# Side-chain changes in a minibinder against an IrrE N-terminal-like domain

The surface covered by the binder comprised a strand edge, an adjoining patch of largely nonpolar helical residues, and nearby loops. It belonged to an IrrE N-terminal-like domain-containing protein from Streptosporangium. Every structure and binding effect described here was computed, and no binder was made or tested.

Target sequence: MRLPVQDGGWDRSPGVYDPVARRIGVGTVPSPSVSVCGHELGHACDHMDGFPSRAQLWAGLHRQCADHLASPYREDAGELFAECFACVLTRRVTRLIRLLGDEARAEGVYHWLSGRYGIG

Starting binder, 91 residues: MEEVIELPAGARLVAYIHSPEDDDEDAVYVISITVDKNGNVVKASGTRVSPDEAIELLRGYRVVFPATPATLKAIRKGLTEEIDEIEKALQ

The predicted pose of the binder on its target:
Amino acid sequence: MRLPVQDGGWDRSPGVYDPVARRIGVGTVPSPSVSVCGHELGHACDHMDGFPSRAQLWAGLHRQCADHLASPYREDAGELFAECFACVLTRRVTRLIRLLGDEARAEGVYHWLSGRYGIG
Amino acid sequence: MEEVIELPAGARLVAYIHSPEDDDEDAVYVISITVDKNGNVVKASGTRVSPDEAIELLRGYRVVFPATPATLKAIRKGLTEEIDEIEKALQ
Repeated sequence: MRLPVQDGGWDRSPGVYDPVARRIGVGTVPSPSVSVCGHELGHACDHMDGFPSRAQLWAGLHRQCADHLASPYREDAGELFAECFACVLTRRVTRLIRLLGDEARAEGVYHWLSGRYGIG
Repeated sequence: MEEVIELPAGARLVAYIHSPEDDDEDAVYVISITVDKNGNVVKASGTRVSPDEAIELLRGYRVVFPATPATLKAIRKGLTEEIDEIEKALQ
């Protein structure tokens, strides 16, 4: 049985994490993410942890990657966090290296997320 | 009707994408996770599908579930355990 859709907004996106409703939705629009569900889980974990994506460590990482990052990751550290989370969850190490632009950086991120969330 | 906390029976929550060469060729798994009202994983399974099958399954399928500390922990654990099983089978 499928939950009812109260608002058609998320039907026009690959997925959504709604922090007000505390709900994760997977939509029907194709996504470049390695995992739509993994990406939205990343947003949810970020929210529940008080937004480590905004803390000094991740803000520093985000700035270090800035010249390499494409949209939407350049503009939004939370999007970067969510996609890194998805890469680690699905063990797409080469995609993580490509996303972050540096192998040592990717190894550090992988270990950090793996240790904190039990993924990877 | 809005049923908070309950996931649909047999719901497929995640498409796991595994590419040995990490280009654009993917082995895709549809992973189904069932959690109880407290957020414990009571069942998890994965089914390998072709990329075209995954697109069709996900296109006609919408999954909405509550994000609580308990459900997020259970889902992460269930996904990780199922991905472990998939990768062992690929060895």

In the starting model, a binder loop spanning positions 60 to 67 ran alongside target residues Arg22 to Val26, and the binder's second helix lay across the helical patch. Each variant was built from and compared with the reference, the best design up to that point. All mutations were in the binder, and target residues are identified as such.

## 1. Position 80

Tyrosine in place of Thr80 was expected to hurt binding. The threonine, in the second helix, had only grazed target Leu89, Arg91, Gly118 and Ile119. The variant could not be placed reliably, so crowding by the larger ring was only a possible explanation. The reference stood.

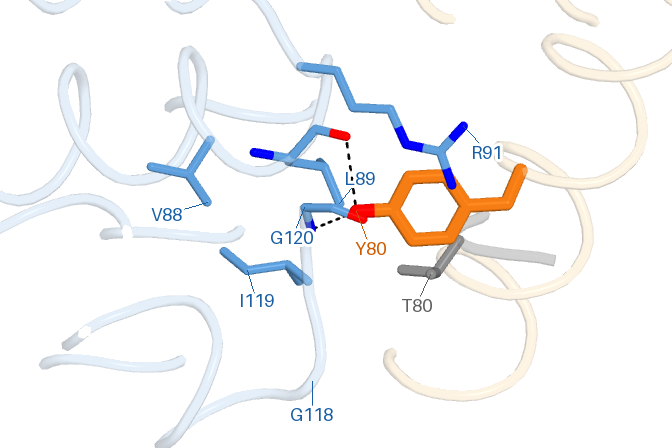
Tyrosine in place of Thr80 near target Leu89, Arg91 and Ile119, with the old side chain gray, the new one orange and target residues blue. These views use one predicted model apiece and draw its polar contacts as dashes; the text counts only contacts that most of the models share.

## 2. Positions 6, 63 and 68

With tryptophan in place of each of Glu6, Val63 and Thr68, the predicted effect was strongly negative. Among these loop residues, Glu6 had lacked a steady contact, Val63 had hydrogen-bonded backbone to backbone with target Val26, and Thr68 had brushed target Met48. Bulk beside the strand may have disturbed the pairing, but no dependable model emerged and no single mutation could be blamed. All were discarded.

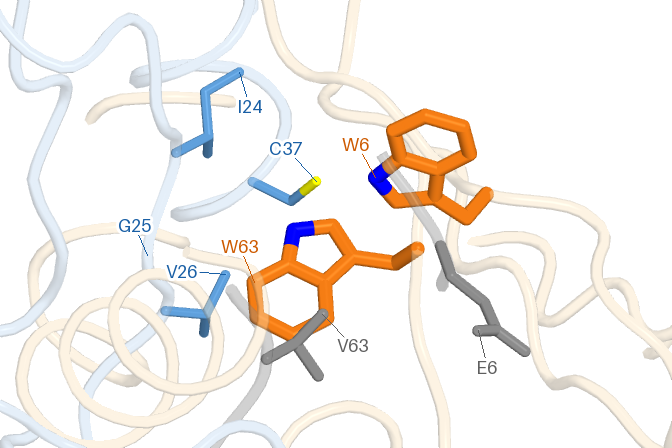
Tryptophan in place of Glu6 and Val63, laid onto the earlier pose, with target Ile24, Gly25, Val26 and Cys37.

## 3. Position 79

Aspartate in place of Leu79 was predicted to destabilize the complex severely. The leucine had rested against target Leu89 from the second helix. Although the variant's placement was uncertain, a carboxylate there would probably shed water without finding a polar partner, and aspartate also suits helices poorly. Leucine stayed.

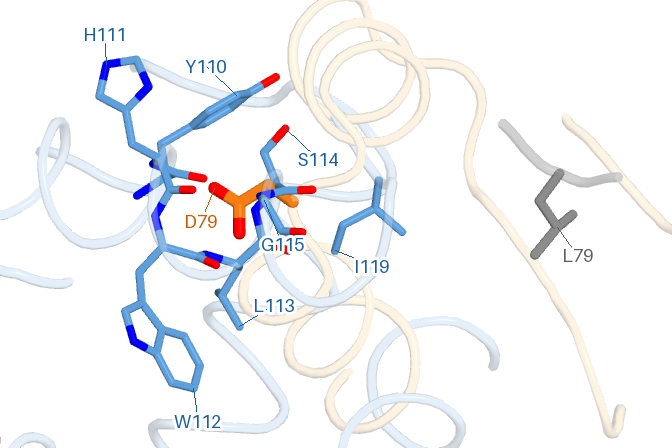
Aspartate in place of Leu79, laid onto the earlier pose, with target Tyr110 to Gly115 and Ile119.

## 4. Positions 8 and 72

Isoleucine in place of Pro8, together with phenylalanine in place of Leu72, gave a much poorer predicted binder. Pro8, in a loop, had made no lasting contact, whereas Leu72 had nestled against target Ala44 and Met48. A rigid ring might have fitted badly between the helices, but the binding arrangement was unresolved and the loss of proline could also have mattered. Neither was kept.

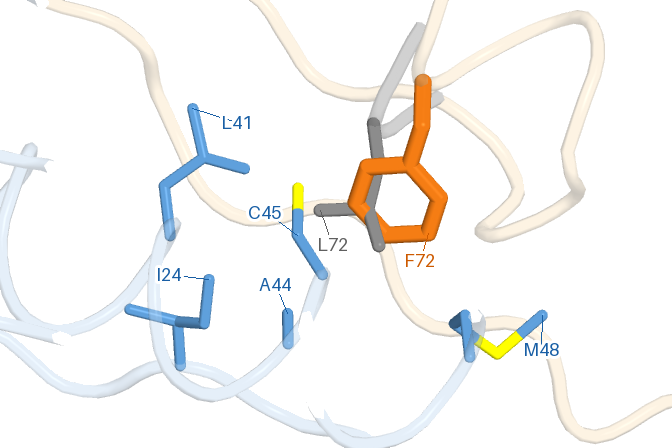
Phenylalanine in place of Leu72, with target Ile24, Leu41, Ala44, Cys45 and Met48.

## 5. Position 75

Valine in place of Ile75 left predicted binding essentially unchanged. Both side chains reached target Leu41 from the second helix, suggesting that the extra carbon of isoleucine was dispensable. Elsewhere, binder Ile55 met target Pro30 and binder Asp22 parted from target Arg95. The reference kept isoleucine.

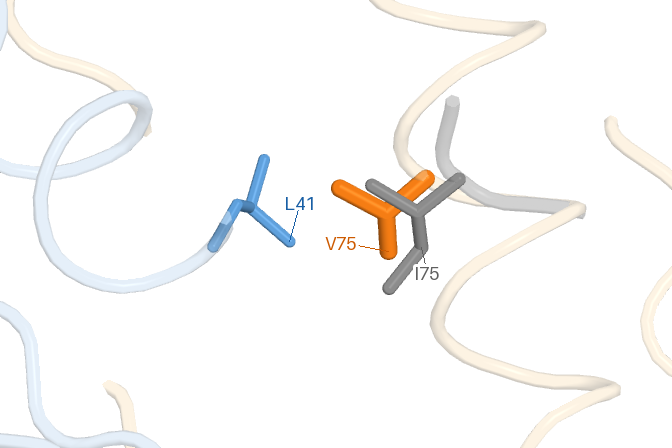
Valine in place of Ile75, beside target Leu41.

## 6. Position 64

Glutamate in place of Val64 was expected to help binding. In the loop along the strand, valine had simply leaned against target Arg23, whereas glutamate formed a salt bridge with it. Complementing that positive charge was the likely benefit, even though binder Asp22 lost contact with target Arg95. This variant became the reference.

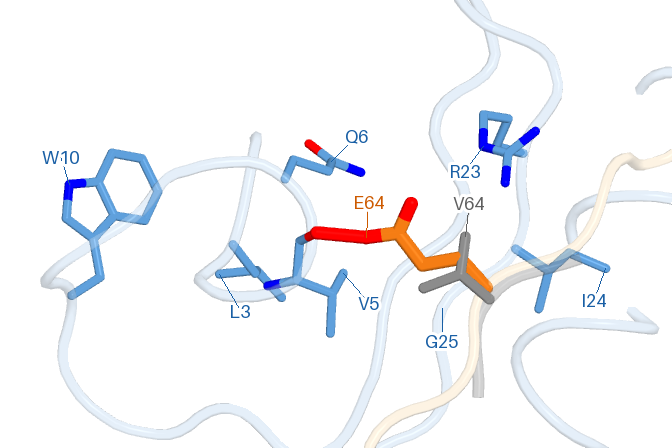
Glutamate in place of Val64, with target Trp10, Arg23, Ile24 and Gly25.

## 7. Positions 55, 67 and 76

Arginine in place of Ile55, leucine in place of Ala67 and methionine in place of Arg76 were together predicted to stabilize the complex. Position 55, in the first helix, had no steady contact in either form. Leu67 retained alanine's contact with target Ile24 and its backbone bond to target Arg22, gained further hydrogen bonding to that arginine, and lost target Tyr17. Met76 gave up arginine's contacts with target Tyr117 but remained against target Cys45, Phe85 and Ile119, a nonpolar setting that plausibly suited an uncharged chain.

The binder also shifted along the strand: Tyr61 took over the backbone bond to target Val26 from Val63, which replaced Phe65 opposite target Ile24. This comparison could not apportion the credit, and all three mutations entered the reference.

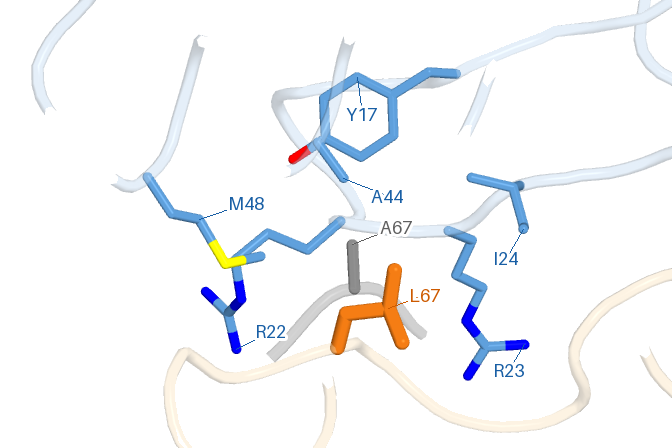
Leucine in place of Ala67, with target Tyr17, Arg22, Arg23 and Ile24.

## 8. Positions 13 and 64

For arginine in place of Leu13 and leucine in place of Glu64, the predicted effect was negative. Position 13, in the first strand, lost a faint contact with target Cys37. Glu64 had only skimmed target Arg23 since the shift, and leucine lay just as loosely near target Trp10, Arg23 and Ile24. The binder moved, gaining contacts through Tyr16 and His18 but breaking the bond from Tyr61 to target Val26. Poorer strand pairing or the missing negative charge could have contributed, and the pair was dropped.

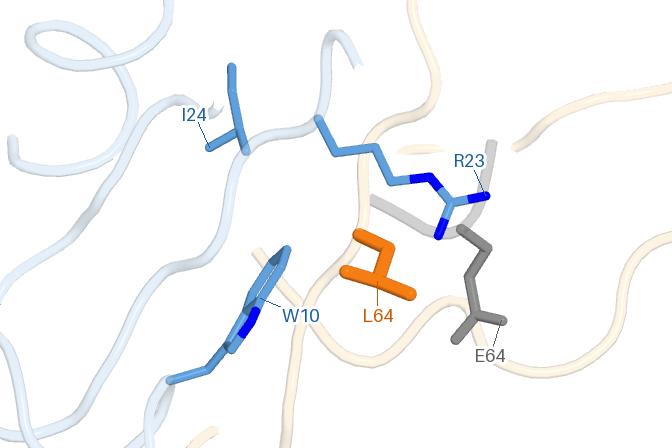
Leucine in place of Glu64, with target Trp10, Arg23 and Ile24.

## 9. Position 72

Isoleucine in place of Leu72 was expected to hurt binding greatly. Leucine had fitted against target Ala44 and Cys45, and its isomer yielded no trustworthy placement. Since the two are similarly hydrophobic, shape was the likelier cause: isoleucine branches next to the backbone, which could spoil a close fit or strain the helix. The reference was unchanged.

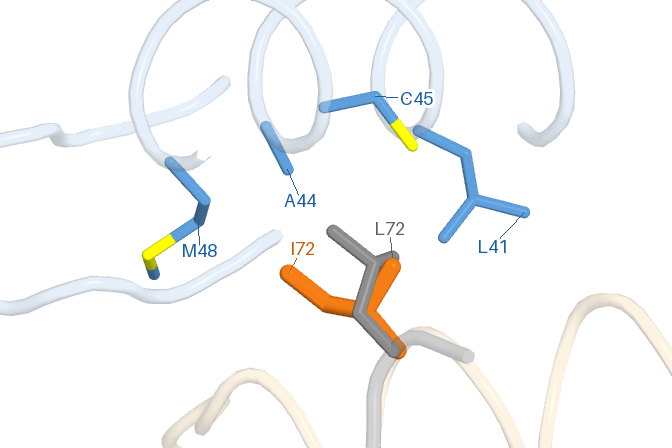
Isoleucine in place of Leu72, with target Leu41, Ala44, Cys45 and Met48.

## 10. Positions 17 and 83

A far poorer predicted binder resulted from tyrosine in place of Ile17 and glutamate in place of Ile83. Loop position 17 remained marginal, near target Val34 and Ser35. In the second helix, Glu83 lay against target Arg91, as isoleucine had, and also target Thr90, but formed no salt bridge. The binder shifted, and Tyr61 and Val63 lost their backbone bonds to the target strand, which probably outweighed a new bond from Thr80 to target Arg91. Both mutations were set aside.

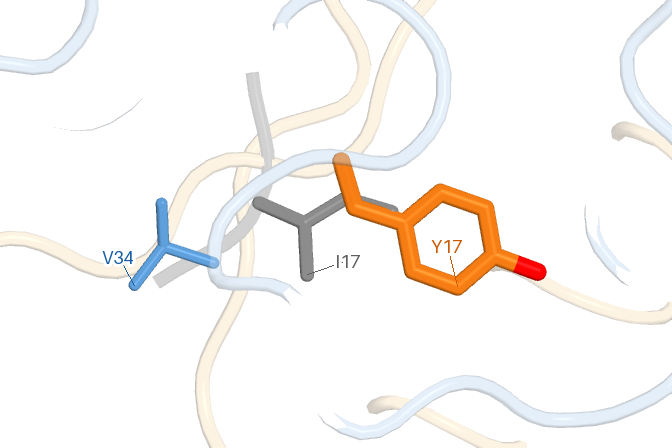
Tyrosine in place of Ile17, near target Val34.

## 11. Positions 65, 83 and 87

Leucine in place of Phe65, phenylalanine in place of Ile83 and serine in place of Glu87 were predicted to destabilize the complex markedly. Phe65 had lightly touched target Arg22 and Arg23, while Ile83 and Glu87 had both lain against target Arg91, the glutamate forming a salt bridge. Short, neutral serine could not replace that bridge, but with the combined changes and no credible model, the cause stayed open. None was retained.

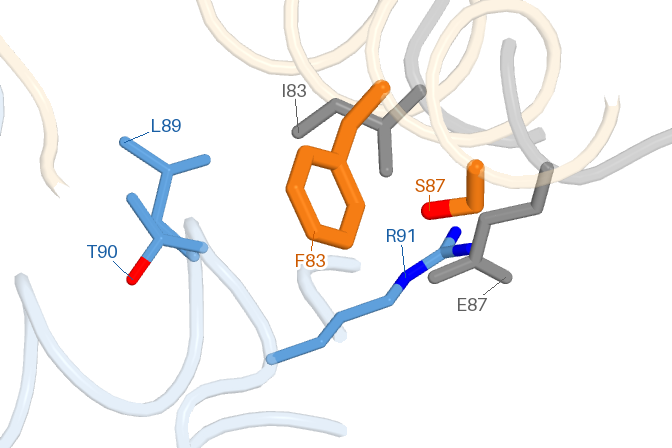
Phenylalanine in place of Ile83 and serine in place of Glu87, with target Leu89, Thr90 and Arg91.

## 12. Position 17

Aspartate in place of Ile17 made no appreciable difference to predicted binding. Isoleucine had grazed target Val34, Ser35 and Arg92, and aspartate grazed only the arginine, without a salt bridge. This peripheral position apparently tolerated a charge without profiting from it. The reference stayed as it was.

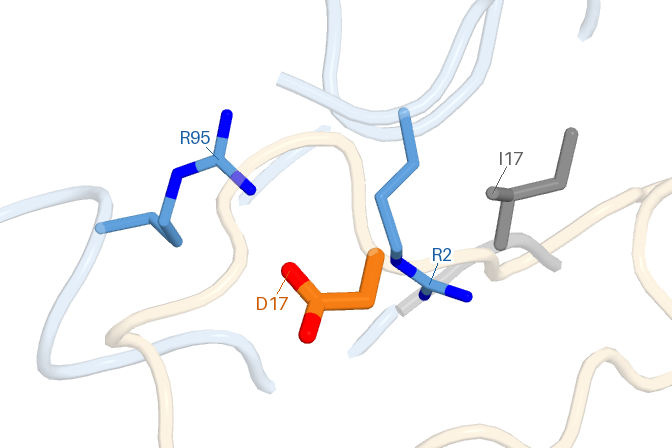
Aspartate in place of Ile17, with the old binder laid onto the new pose and target Arg2 and Arg95 drawn.

## 13. Positions 17 and 63

Aspartate in place of Ile17, combined with threonine in place of Val63, produced a better predicted binder. Asp17 merely brushed target Thr90. Thr63 preserved valine's backbone pairing and side-chain contact with target Ile24, and added hydrogen bonds to that residue's backbone and to target Arg23. Threonine resembles valine in shape but carries a hydroxyl, which suits the polar groups of a strand edge. Because aspartate alone had been neutral, threonine probably supplied the gain. Both passed into the reference.

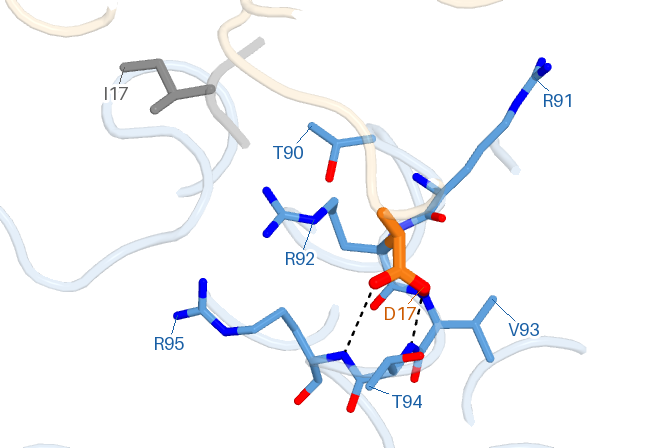
Aspartate in place of Ile17, with the old binder laid onto the new pose and target Thr90 to Arg95 drawn.

## 14. Positions 19, 43 and 72

The predicted effect of valine in place of Ser19, alanine in place of Lys43 and isoleucine in place of Leu72 was sharply negative. Loop residue Val19 gained only glancing contacts with target Arg92 and Arg95, and position 43, in the third strand, still made no steady contact. Ile72 kept target Met48 but exchanged target Ala44 and Cys45 for Leu41. The binder shifted, and Gly60 and Tyr61 released target Val26, although Glu87 gained a salt bridge to target Arg92. Given its earlier effect alone, isoleucine was the leading suspect. The variant was discarded.

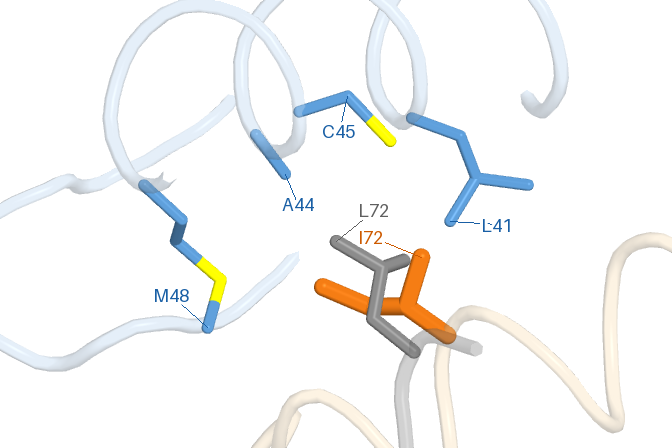
Isoleucine in place of Leu72, shown with target Leu41, Ala44, Cys45 and Met48.

## 15. Position 67

Alanine in place of Leu67, restoring the starting residue, was expected to hurt binding. Alanine kept the contact with target Ile24 and the backbone pairing with target Arg22, and regained target Tyr17, but the additional hydrogen bonding to that arginine disappeared. The loop slid back, with Thr63 replacing Gly60 and Tyr61 at target Val26. Leucine's bulk therefore seemed to hold the shifted alignment, and it was retained.

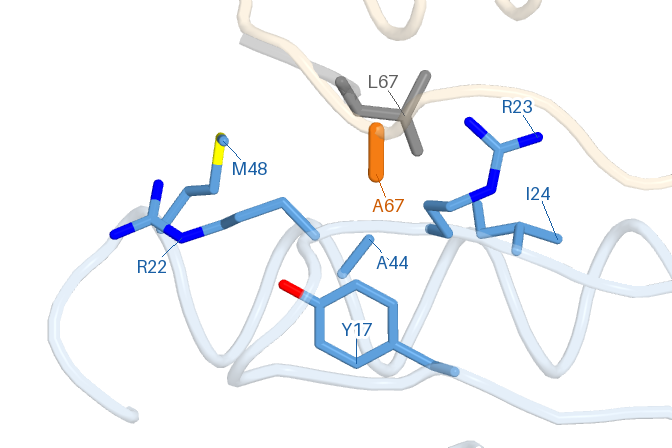
Alanine in place of Leu67, with target Tyr17, Arg22, Arg23 and Ile24.

## 16. Positions 61 and 75

Isoleucine in place of Tyr61 and methionine in place of Ile75 were predicted to destabilize the complex substantially. Met75 still reached target Leu41, but Ile61 lost both the backbone bond and the side-chain contact that tyrosine had made with target Val26. As the binder moved, Gly60, Arg62 and Thr63 also lost hydrogen bonds to the strand, and Arg62 approached the like charge of target Arg23. The pattern pointed toward position 61, though neither mutation was examined alone. The reference stood.

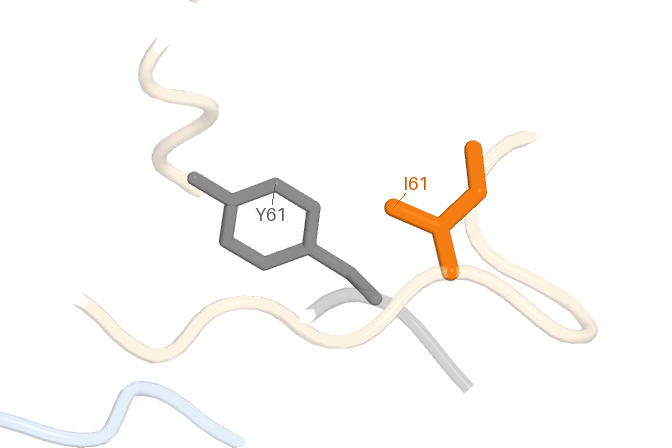
Isoleucine in place of Tyr61, with the old binder laid onto the new pose and no target residue near enough to draw.

## The final design and the target's preferences

The best design was variant 13, which carried Asp17, Arg55, Thr63, Glu64, Leu67 and Met76. It was a far better predicted binder than the starting design, and its interface was modelled with confidence.

Final binder: MEEVIELPAGARLVAYDHSPEDDDEDAVYVISITVDKNGNVVKASGTRVSPDEARELLRGYRTEFPLTPATLKAIMKGLTEEIDEIEKALQ

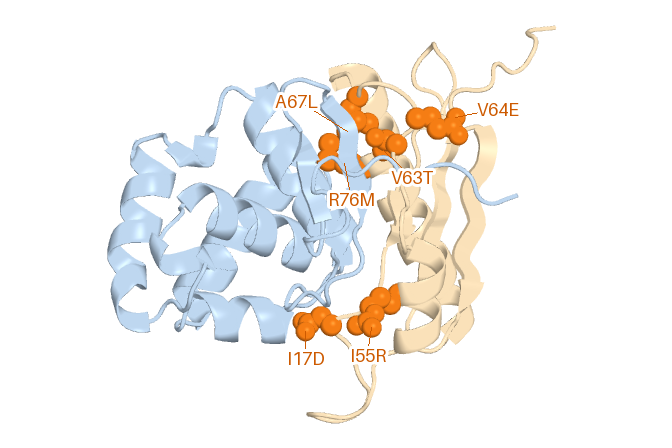
The whole final complex, with the target pale blue, the binder pale orange and side chains that differ from the start as orange spheres.

Along the target strand, the predictions favored continuous backbone pairing. Binder Gly60 and Tyr61 held target Val26, a small hydroxyl-bearing residue at 63 engaged target Ile24, and leucine at 67 appeared to fix the alignment. Binder Arg62 formed a salt bridge with target Asp11. Glutamate at 64 was favored over valine, although its bridge to target Arg23 did not persist.

On the helical patch, the predictions favored aliphatic side chains: leucine at 72 against target Ala44, Cys45 and Met48, isoleucine or valine at 75 against target Leu41, and leucine at 79 against target Leu89. Met76 lay against target Cys45, Phe85, Tyr117 and Ile119, though its contribution was never isolated. Binder Ile83 and the acidic Asp84 and Glu87 surrounded target Arg91.

The predictions disfavored isoleucine at 72, aspartate at 79, tyrosine at 80 and a return to alanine at 67. They also ran against combinations that loosened the strand pairing, even when new contacts formed elsewhere.